# Substitutions in a nanobody designed against a mycobacterial ANTAR domain-containing protein

The target was an ANTAR domain-containing protein from an unclassified Mycobacterium, possibly a single domain of it: MDGDARMLDRAEGVLIALRRCTIEAAFGEIVAASKRHRIPTLRIASALVALVQGAPPDDDATAAARYEWGTLLESLPVSSERVTPS

The starting binder was a 118-residue nanobody, numbered here sequentially rather than by an antibody scheme: QVKLEESGGGLVQAGGSLRLSCAASGSTSSILLIGWFRQAPGKEREFVADINKKYGFTYYADSVKGRFTIYRDNYKNTVYLQMNSLKPEDTAVYYCNADDIYSTDDYWGQGTQVTVSS

Computed backbone of the complex, before any changes:
Amino acid sequence: MDGDARMLDRAEGVLIALRRCTIEAAFGEIVAASKRHRIPTLRIASALVALVQGAPPDDDATAAARYEWGTLLESLPVSSERVTPS
Amino acid sequence: QVKLEESGGGLVQAGGSLRLSCAASGSTSSILLIGWFRQAPGKEREFVADINKKYGFTYYADSVKGRFTIYRDNYKNTVYLQMNSLKPEDTAVYYCNADDIYSTDDYWGQGTQVTVSS
Repeated sequence: MDGDARMLDRAEGVLIALRRCTIEAAFGEIVAASKRHRIPTLRIASALVALVQGAPPDDDATAAARYEWGTLLESLPVSSERVTPS
Repeated sequence: QVKLEESGGGLVQAGGSLRLSCAASGSTSSILLIGWFRQAPGKEREFVADINKKYGFTYYADSVKGRFTIYRDNYKNTVYLQMNSLKPEDTAVYYCNADDIYSTDDYWGQGTQVTVSS
């Protein structure tokens, strides 16, 4: 339960950062994706987090997440660069 | 598994008030949203209101904004719909509905009749 709730929190955080939206909007977007694809909210959230990390499994939730957020994720800078605060 | 049981329906005069209750039981799962839909005779089921269980954000259909208030009891997994300024067009069977983190299908109650007389 705690790990499952944290996964949804992580996915919300990803969308907040990428879209500069509210937590309410991020939550709603994830639930809408779950309903659109008929995939449980936990699995959609997990797929989004896995895509951002670059290690997604080959399953239906990943395909759904690519459909929903693939273009958004392609606009991100190349990974591994450490950012020093100014 | 989640089971939903509605109560509080009945007959009321136009301009009156009712409070519906939805008690969730058997819930070991992570419920995300609990809310209400209604269905009038000869019409499709329509959204009324829901509440996000974690954050408490509420949403209302335009037809009920300002008249209906949804809220929750954190200790008992019970959600309430306070219905004020009732109109004959609010007459319907009201269904409790819940969505959770693990399932693809919503949970539905059996419905409670609300009848508003002119």

The target site comprised Asp4, Leu8, Asp9, Glu12, Ile23, Glu24, Phe27, Val31, Lys35, Thr41 and Leu42 in helices, with Met1 and Arg38 to Pro40 in loops. All structures and effects on binding were computed from predicted complexes, not measured. Each trial modified the running best, initially the starting design, and was compared with it.

## Trial 1. K54Y

The substitution K54Y replaced a CDR2 lysine that formed a salt bridge with the target's Asp9. It was expected to reduce affinity sharply. Tyrosine only grazed Asp9, and the binder's Ile101 lost contact with target Leu8. A neutral ring probably could not compensate for the missing charge pair.

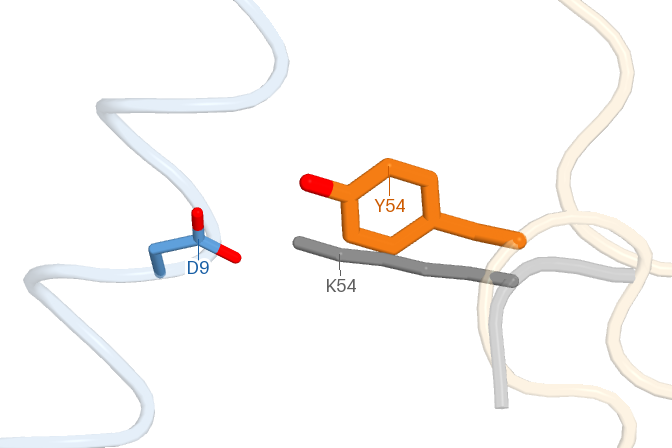
K54Y beside Asp9, with the old side chain gray, the new one orange and target residues blue. Throughout, dashed lines are the polar contacts of just the one model drawn; the text counts only contacts that most of the models share.

## Trial 2. S29F and T104M

S29F altered a CDR1 serine that brushed target Met1, and T104M a CDR3 threonine lying against target Arg38, Ile39 and Pro40. The pair came out behind in the prediction. Phe29 packed on Met1 and Met104 kept the loop contacts, but binder Ile101 lost its packing on Leu8 and Thr41 and its backbone hydrogen bond to Thr41. Either larger side chain may have displaced CDR3.

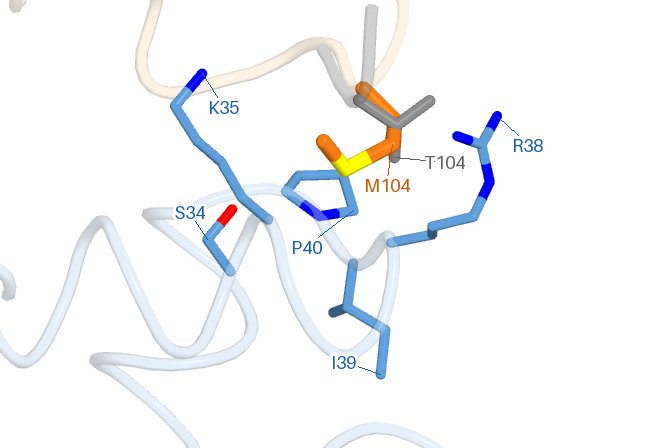
T104M with target Ser34, Lys35, Arg38, Ile39 and Pro40.

## Trial 3. L32W

Leu32 of CDR1, which rested on the target's Phe27 and Thr41, became tryptophan. A large reduction in affinity was predicted. The complex could not be modelled reliably, so new contacts were unknown; the indole may have been too bulky for this space.

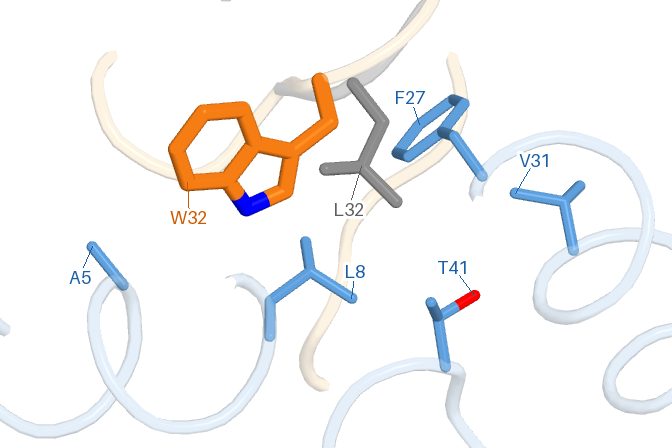
L32W among target Ala5, Leu8, Phe27, Val31 and Thr41.

## Trial 4. Y55R and Y102F

Tyr55 in CDR2 hydrogen-bonded to target Glu12 and packed against it and Ile23. Tyr102 in CDR3 hydrogen-bonded to target Asp4 and packed on Met1, Asp4 and Leu42. With Y55R and Y102F, the design fell far behind in the prediction. Arg55 formed salt bridges with Asp9 and Glu12 and still touched Ile23, while Phe102 kept its packing but had no hydroxyl for Asp4. The new charge pairs apparently did not offset the loss of one or both tyrosines.

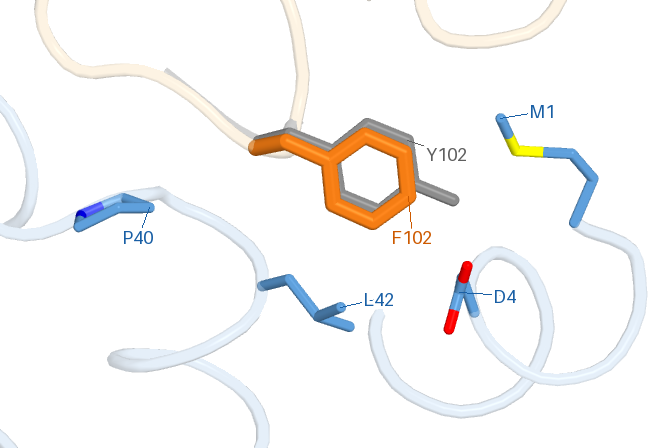
Y102F with target Met1, Asp4, Pro40 and Leu42.

## Trial 5. D100L and I101E

D100L and I101E changed neighbouring CDR3 residues. Asp100 scarcely reached target Thr41, whereas Ile101 packed on Leu8, Thr41 and Leu42 and made backbone hydrogen bonds with Thr41 and Leu42. Affinity was expected to drop steeply, and no dependable binding arrangement emerged. Burying a carboxylate among leucines was a plausible cause, although D100L may have contributed.

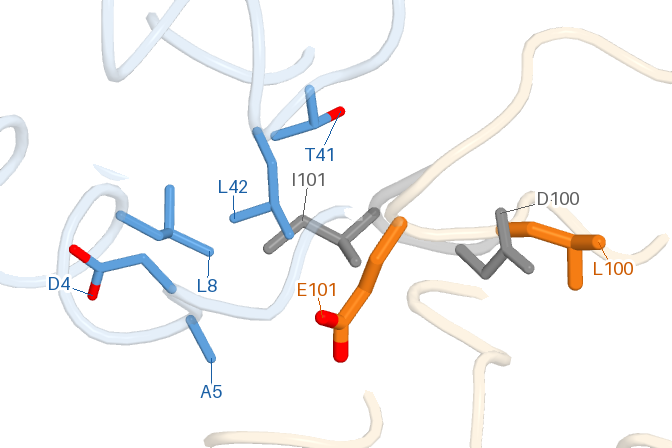
I101E and D100L near target Asp4, Ala5, Leu8, Thr41 and Leu42.

## Trial 6. I101Y and S103Y

Tyrosines replaced both Ile101, on the target's Leu8, Thr41 and Leu42, and Ser103, which lightly touched target Pro40. This variant came out behind in the prediction. Tyr101 added packing on Asp4 but lost the backbone bond to Thr41, and Tyr103 remained peripheral. Binder Asp105 also lost its salt bridge to Arg38, suggesting that the rings had shifted CDR3.

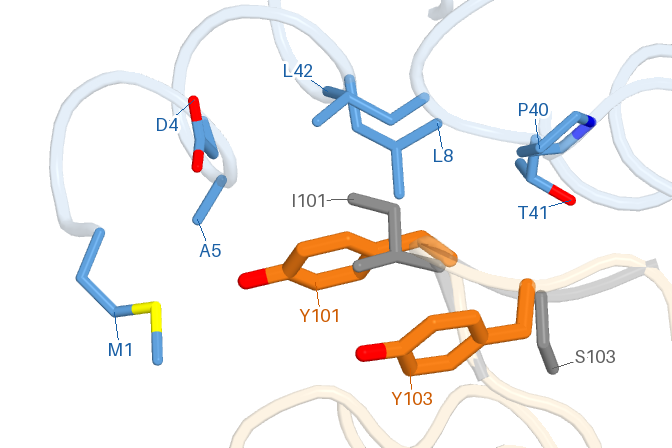
I101Y and S103Y with target Met1, Asp4, Ala5, Leu8, Pro40, Thr41 and Leu42.

## Trial 7. N52F

Asn52 of CDR2 lay against target Phe27 before the substitution N52F. The change was expected to reduce affinity. Phe52 reached both Phe27 and Val31, and binder Leu32 and Lys54 gained contacts. However, binder Leu33 left Phe27, and Ile101 lost Leu8 and its backbone bond to Thr41. The ring seemed to win its place at the expense of other interactions.

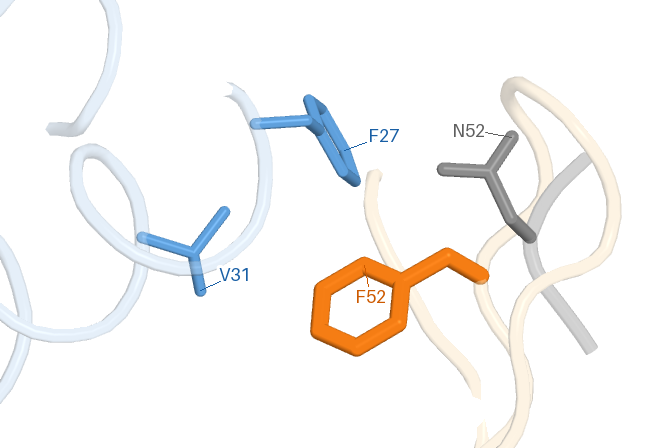
N52F beside target Phe27 and Val31.

## Trial 8. T104V

T104V exchanged a hydroxyl for a methyl group where CDR3 met the target's Arg38, Ile39 and Pro40. The design came out ahead in the prediction and became the running best. Valine touched the same residues, so the gain perhaps arose from presenting a similarly shaped but nonpolar surface to Ile39 and Pro40.

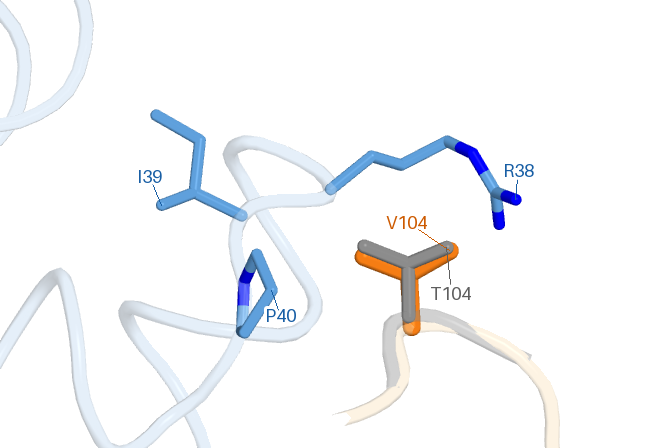
T104V against target Arg38, Ile39 and Pro40.

## Trial 9. D99Q

Asp99 in CDR3, which formed a salt bridge with target Lys35, became glutamine. This substitution was expected to enhance affinity and was carried forward with T104V. Gln99 packed on Lys35 without a charge pair. The contacts did not explain the gain, though binder Asp106 also paired with Lys35 and may have made Asp99 redundant.

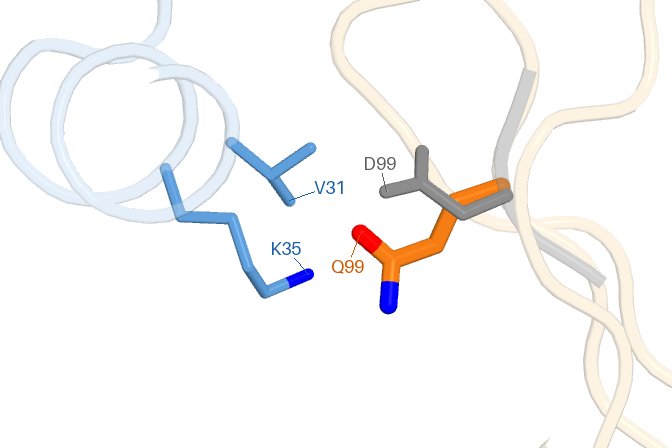
D99Q with target Val31 and Lys35.

## Trial 10. V104D

V104D placed an acid where valine had covered target Arg38, Ile39 and Pro40. Predicted affinity fell. Asp104 lost contact with Arg38 rather than pairing with it; binder Ile101 stopped packing on Thr41, although Leu32 gained Leu8. A carboxylate probably suited Ile39 and Pro40 poorly.

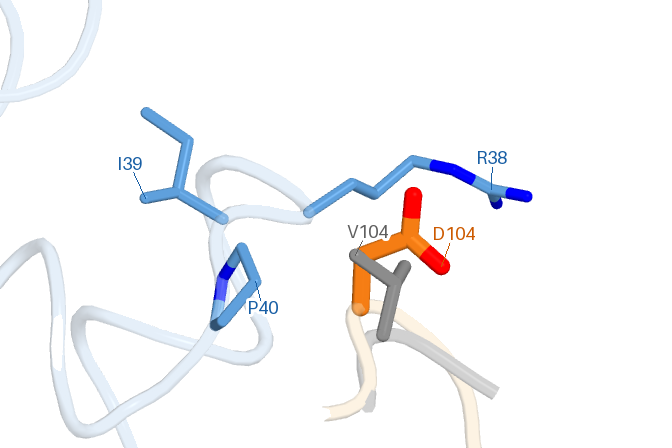
V104D next to target Arg38, Ile39 and Pro40.

## Trial 11. L32I and F57I

Isoleucine replaced Leu32, on target Phe27 and Thr41, and CDR2's Phe57, on target Ile23 and Glu24. The prediction put this design far behind. Ile32 kept its partners and binder Lys54 gained a salt bridge to Glu12, but Ile57 touched only Glu24. The lost packing on Ile23 was a likely cost, though altered branching at position 32 could also have mattered.

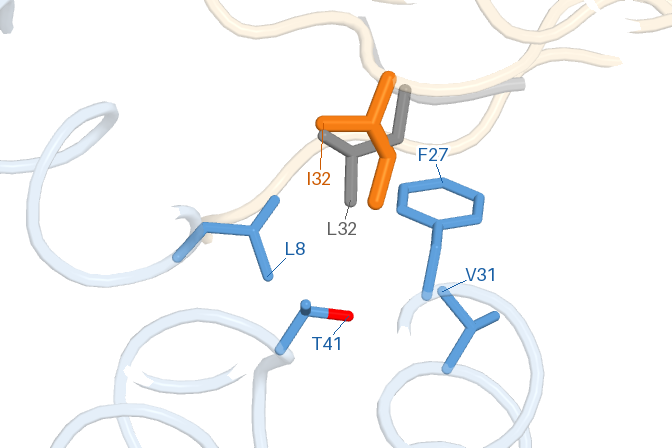
L32I among target Leu8, Phe27, Val31 and Thr41.

## Trial 12. N52S and F57M

N52S shortened the residue facing target Phe27, while F57M replaced the ring on Ile23 and Glu24. Together they were expected to reduce affinity. Ser52 still met Phe27, and binder Lys54 and Tyr55 gained Glu12 and Phe27, respectively. Methionine, like isoleucine, failed to pack on Ile23, hinting that this contact needed a broad ring.

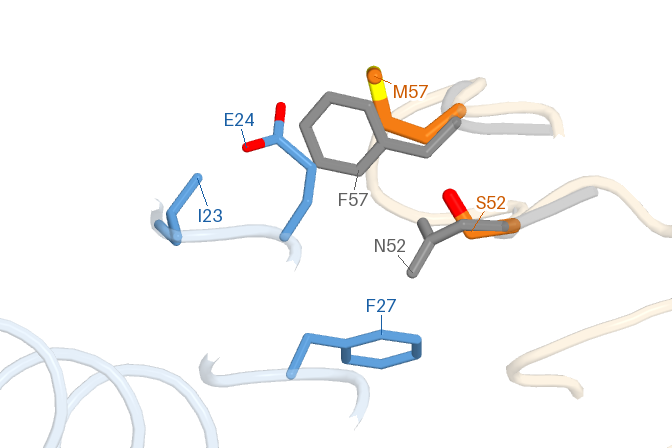
F57M and N52S with target Ile23, Glu24 and Phe27.

## Trial 13. Y102V

In the running best, Tyr102 hydrogen-bonded to target Asp4 and packed on Asp4 and Leu42. Its substitution by valine came out behind in the prediction. Val102 only skimmed Asp4, Pro40 and Leu42, although binder Ile101 now touched Asp4. Valine presumably lacked both the reach and the hydroxyl this position used.

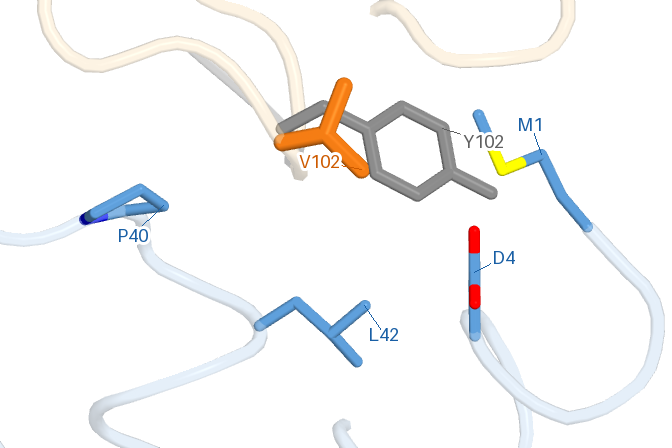
Y102V near target Met1, Asp4, Pro40 and Leu42.

## Trial 14. I101L

I101L changed the branching of the side chain on target Leu8, Thr41 and Leu42. Expected affinity was essentially unchanged, and isoleucine was retained. Leu101 kept that packing and added Asp4, while binder Leu32 gained Leu8. These additions may have balanced the loss of the backbone bond to Thr41.

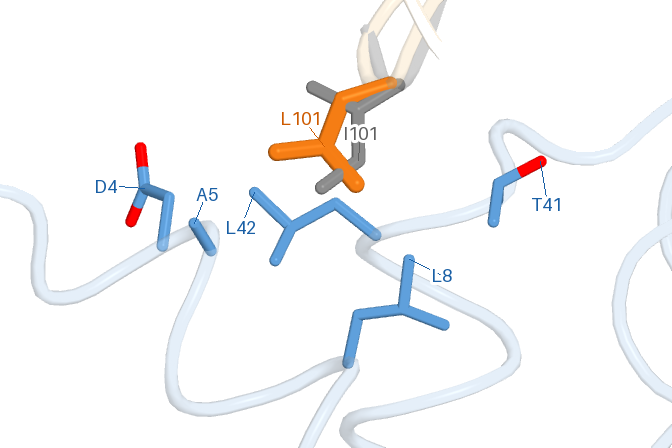
I101L with target Asp4, Ala5, Leu8, Thr41 and Leu42.

## Trial 15. L33F

Leu33 of CDR1, in contact with target Phe27, became phenylalanine. A reduction in affinity was predicted. The ring lay against Lys35 instead, and binder Ile101 lost its packing on Leu8 and Thr41. As at position 52, an aromatic residue appeared too large to sit beside Phe27 without disturbing CDR3.

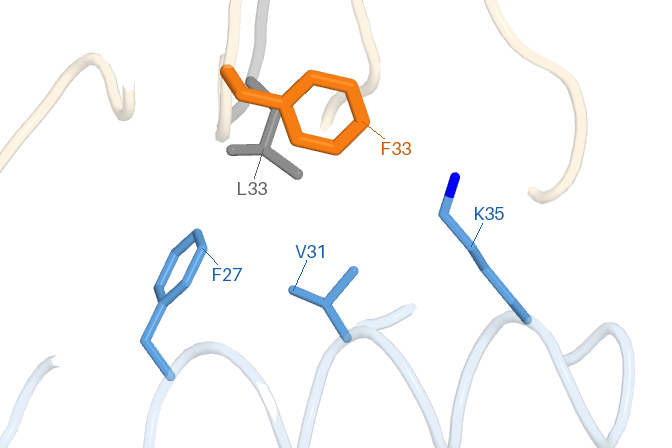
L33F with target Phe27, Val31 and Lys35.

## Trial 16. Y55W and F57I

Y55W replaced the tyrosine that hydrogen-bonded to target Glu12 and packed on Glu12 and Ile23, and F57I the ring on Ile23 and Glu24. The combination trailed far behind in the prediction. Trp55 kept the packing without the hydrogen bond, and Ile57 again missed Ile23. Either loss could have been responsible.

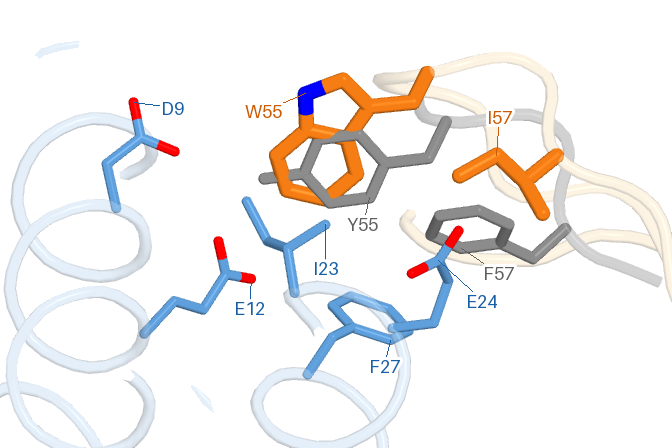
Y55W and F57I with target Asp9, Glu12, Ile23, Glu24 and Phe27.

## Trial 17. S29G

S29G removed a CDR1 side chain that made only glancing contact with target Met1. The design came out about level in the prediction, and serine stayed. Glycine had no persistent contact with the target, consistent with the serine having contributed little.

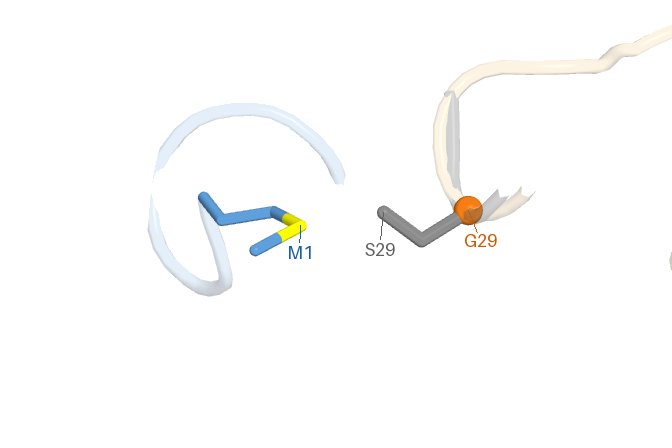
S29G near target Met1.

## Trial 18. L33I and N52V

Leu33 and Asn52, both against target Phe27, became isoleucine and valine, respectively. The pair was expected to enhance affinity and became the running best. Both still packed on Phe27, and Ile33 also reached Val31. Binder Tyr55 gained Phe27 and Lys54 a salt bridge to Glu12, but those contacts had also appeared in trial 12, which fell behind. Compact, branched hydrophobic residues probably fitted this patch well, although neither substitution was tested alone.

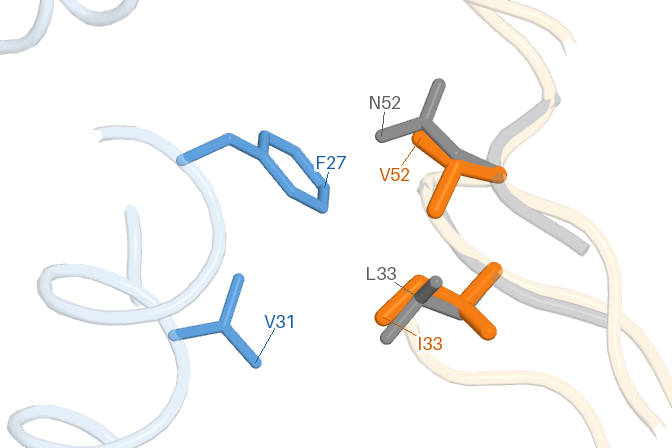
L33I and N52V beside target Phe27 and Val31.

## The final design and the target's preferences

The best design overall carried L33I, N52V, D99Q and T104V: QVKLEESGGGLVQAGGSLRLSCAASGSTSSILIIGWFRQAPGKEREFVADIVKKYGFTYYADSVKGRFTIYRDNYKNTVYLQMNSLKPEDTAVYYCNAQDIYSVDDYWGQGTQVTVSS

It came out far ahead of the starting design in the prediction, with a confidently modelled interface.

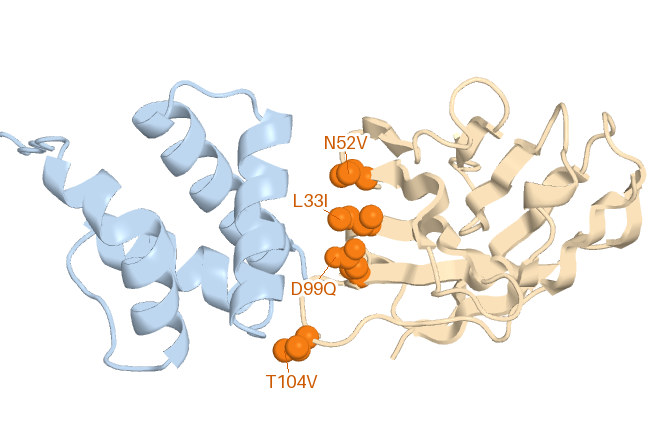
The final complex, with the target pale blue, the binder pale orange and side chains differing from the start as orange spheres.

The predictions favored modestly sized aliphatic side chains on the target's hydrophobic surfaces: Leu32, Ile33 and Val52 around Phe27, valine at 104 against the Arg38 to Pro40 loop, and isoleucine or leucine at 101 on Leu8, Thr41 and Leu42. Aromatic residues at 32, 33 and 52, or an acid at 104, were disfavored. Designs with glutamate or tyrosine at 101 also fell behind, though each carried a second substitution.

On the target's acidic residues, the predictions favored keeping Lys54 for Asp9 and Glu12, and Tyr102 for Asp4. Paired substitutions also argued for keeping Tyr55 on Glu12 and Phe57 on Ile23. Binder Asp105 and Asp106 paired with Arg38 and Lys35 in the final design but were never varied, while neutral glutamine was preferred to aspartate at 99. Above all, the predictions discouraged added bulk that gained a local contact while pulling the binder's Ile101 away from the target's Leu8 and Thr41.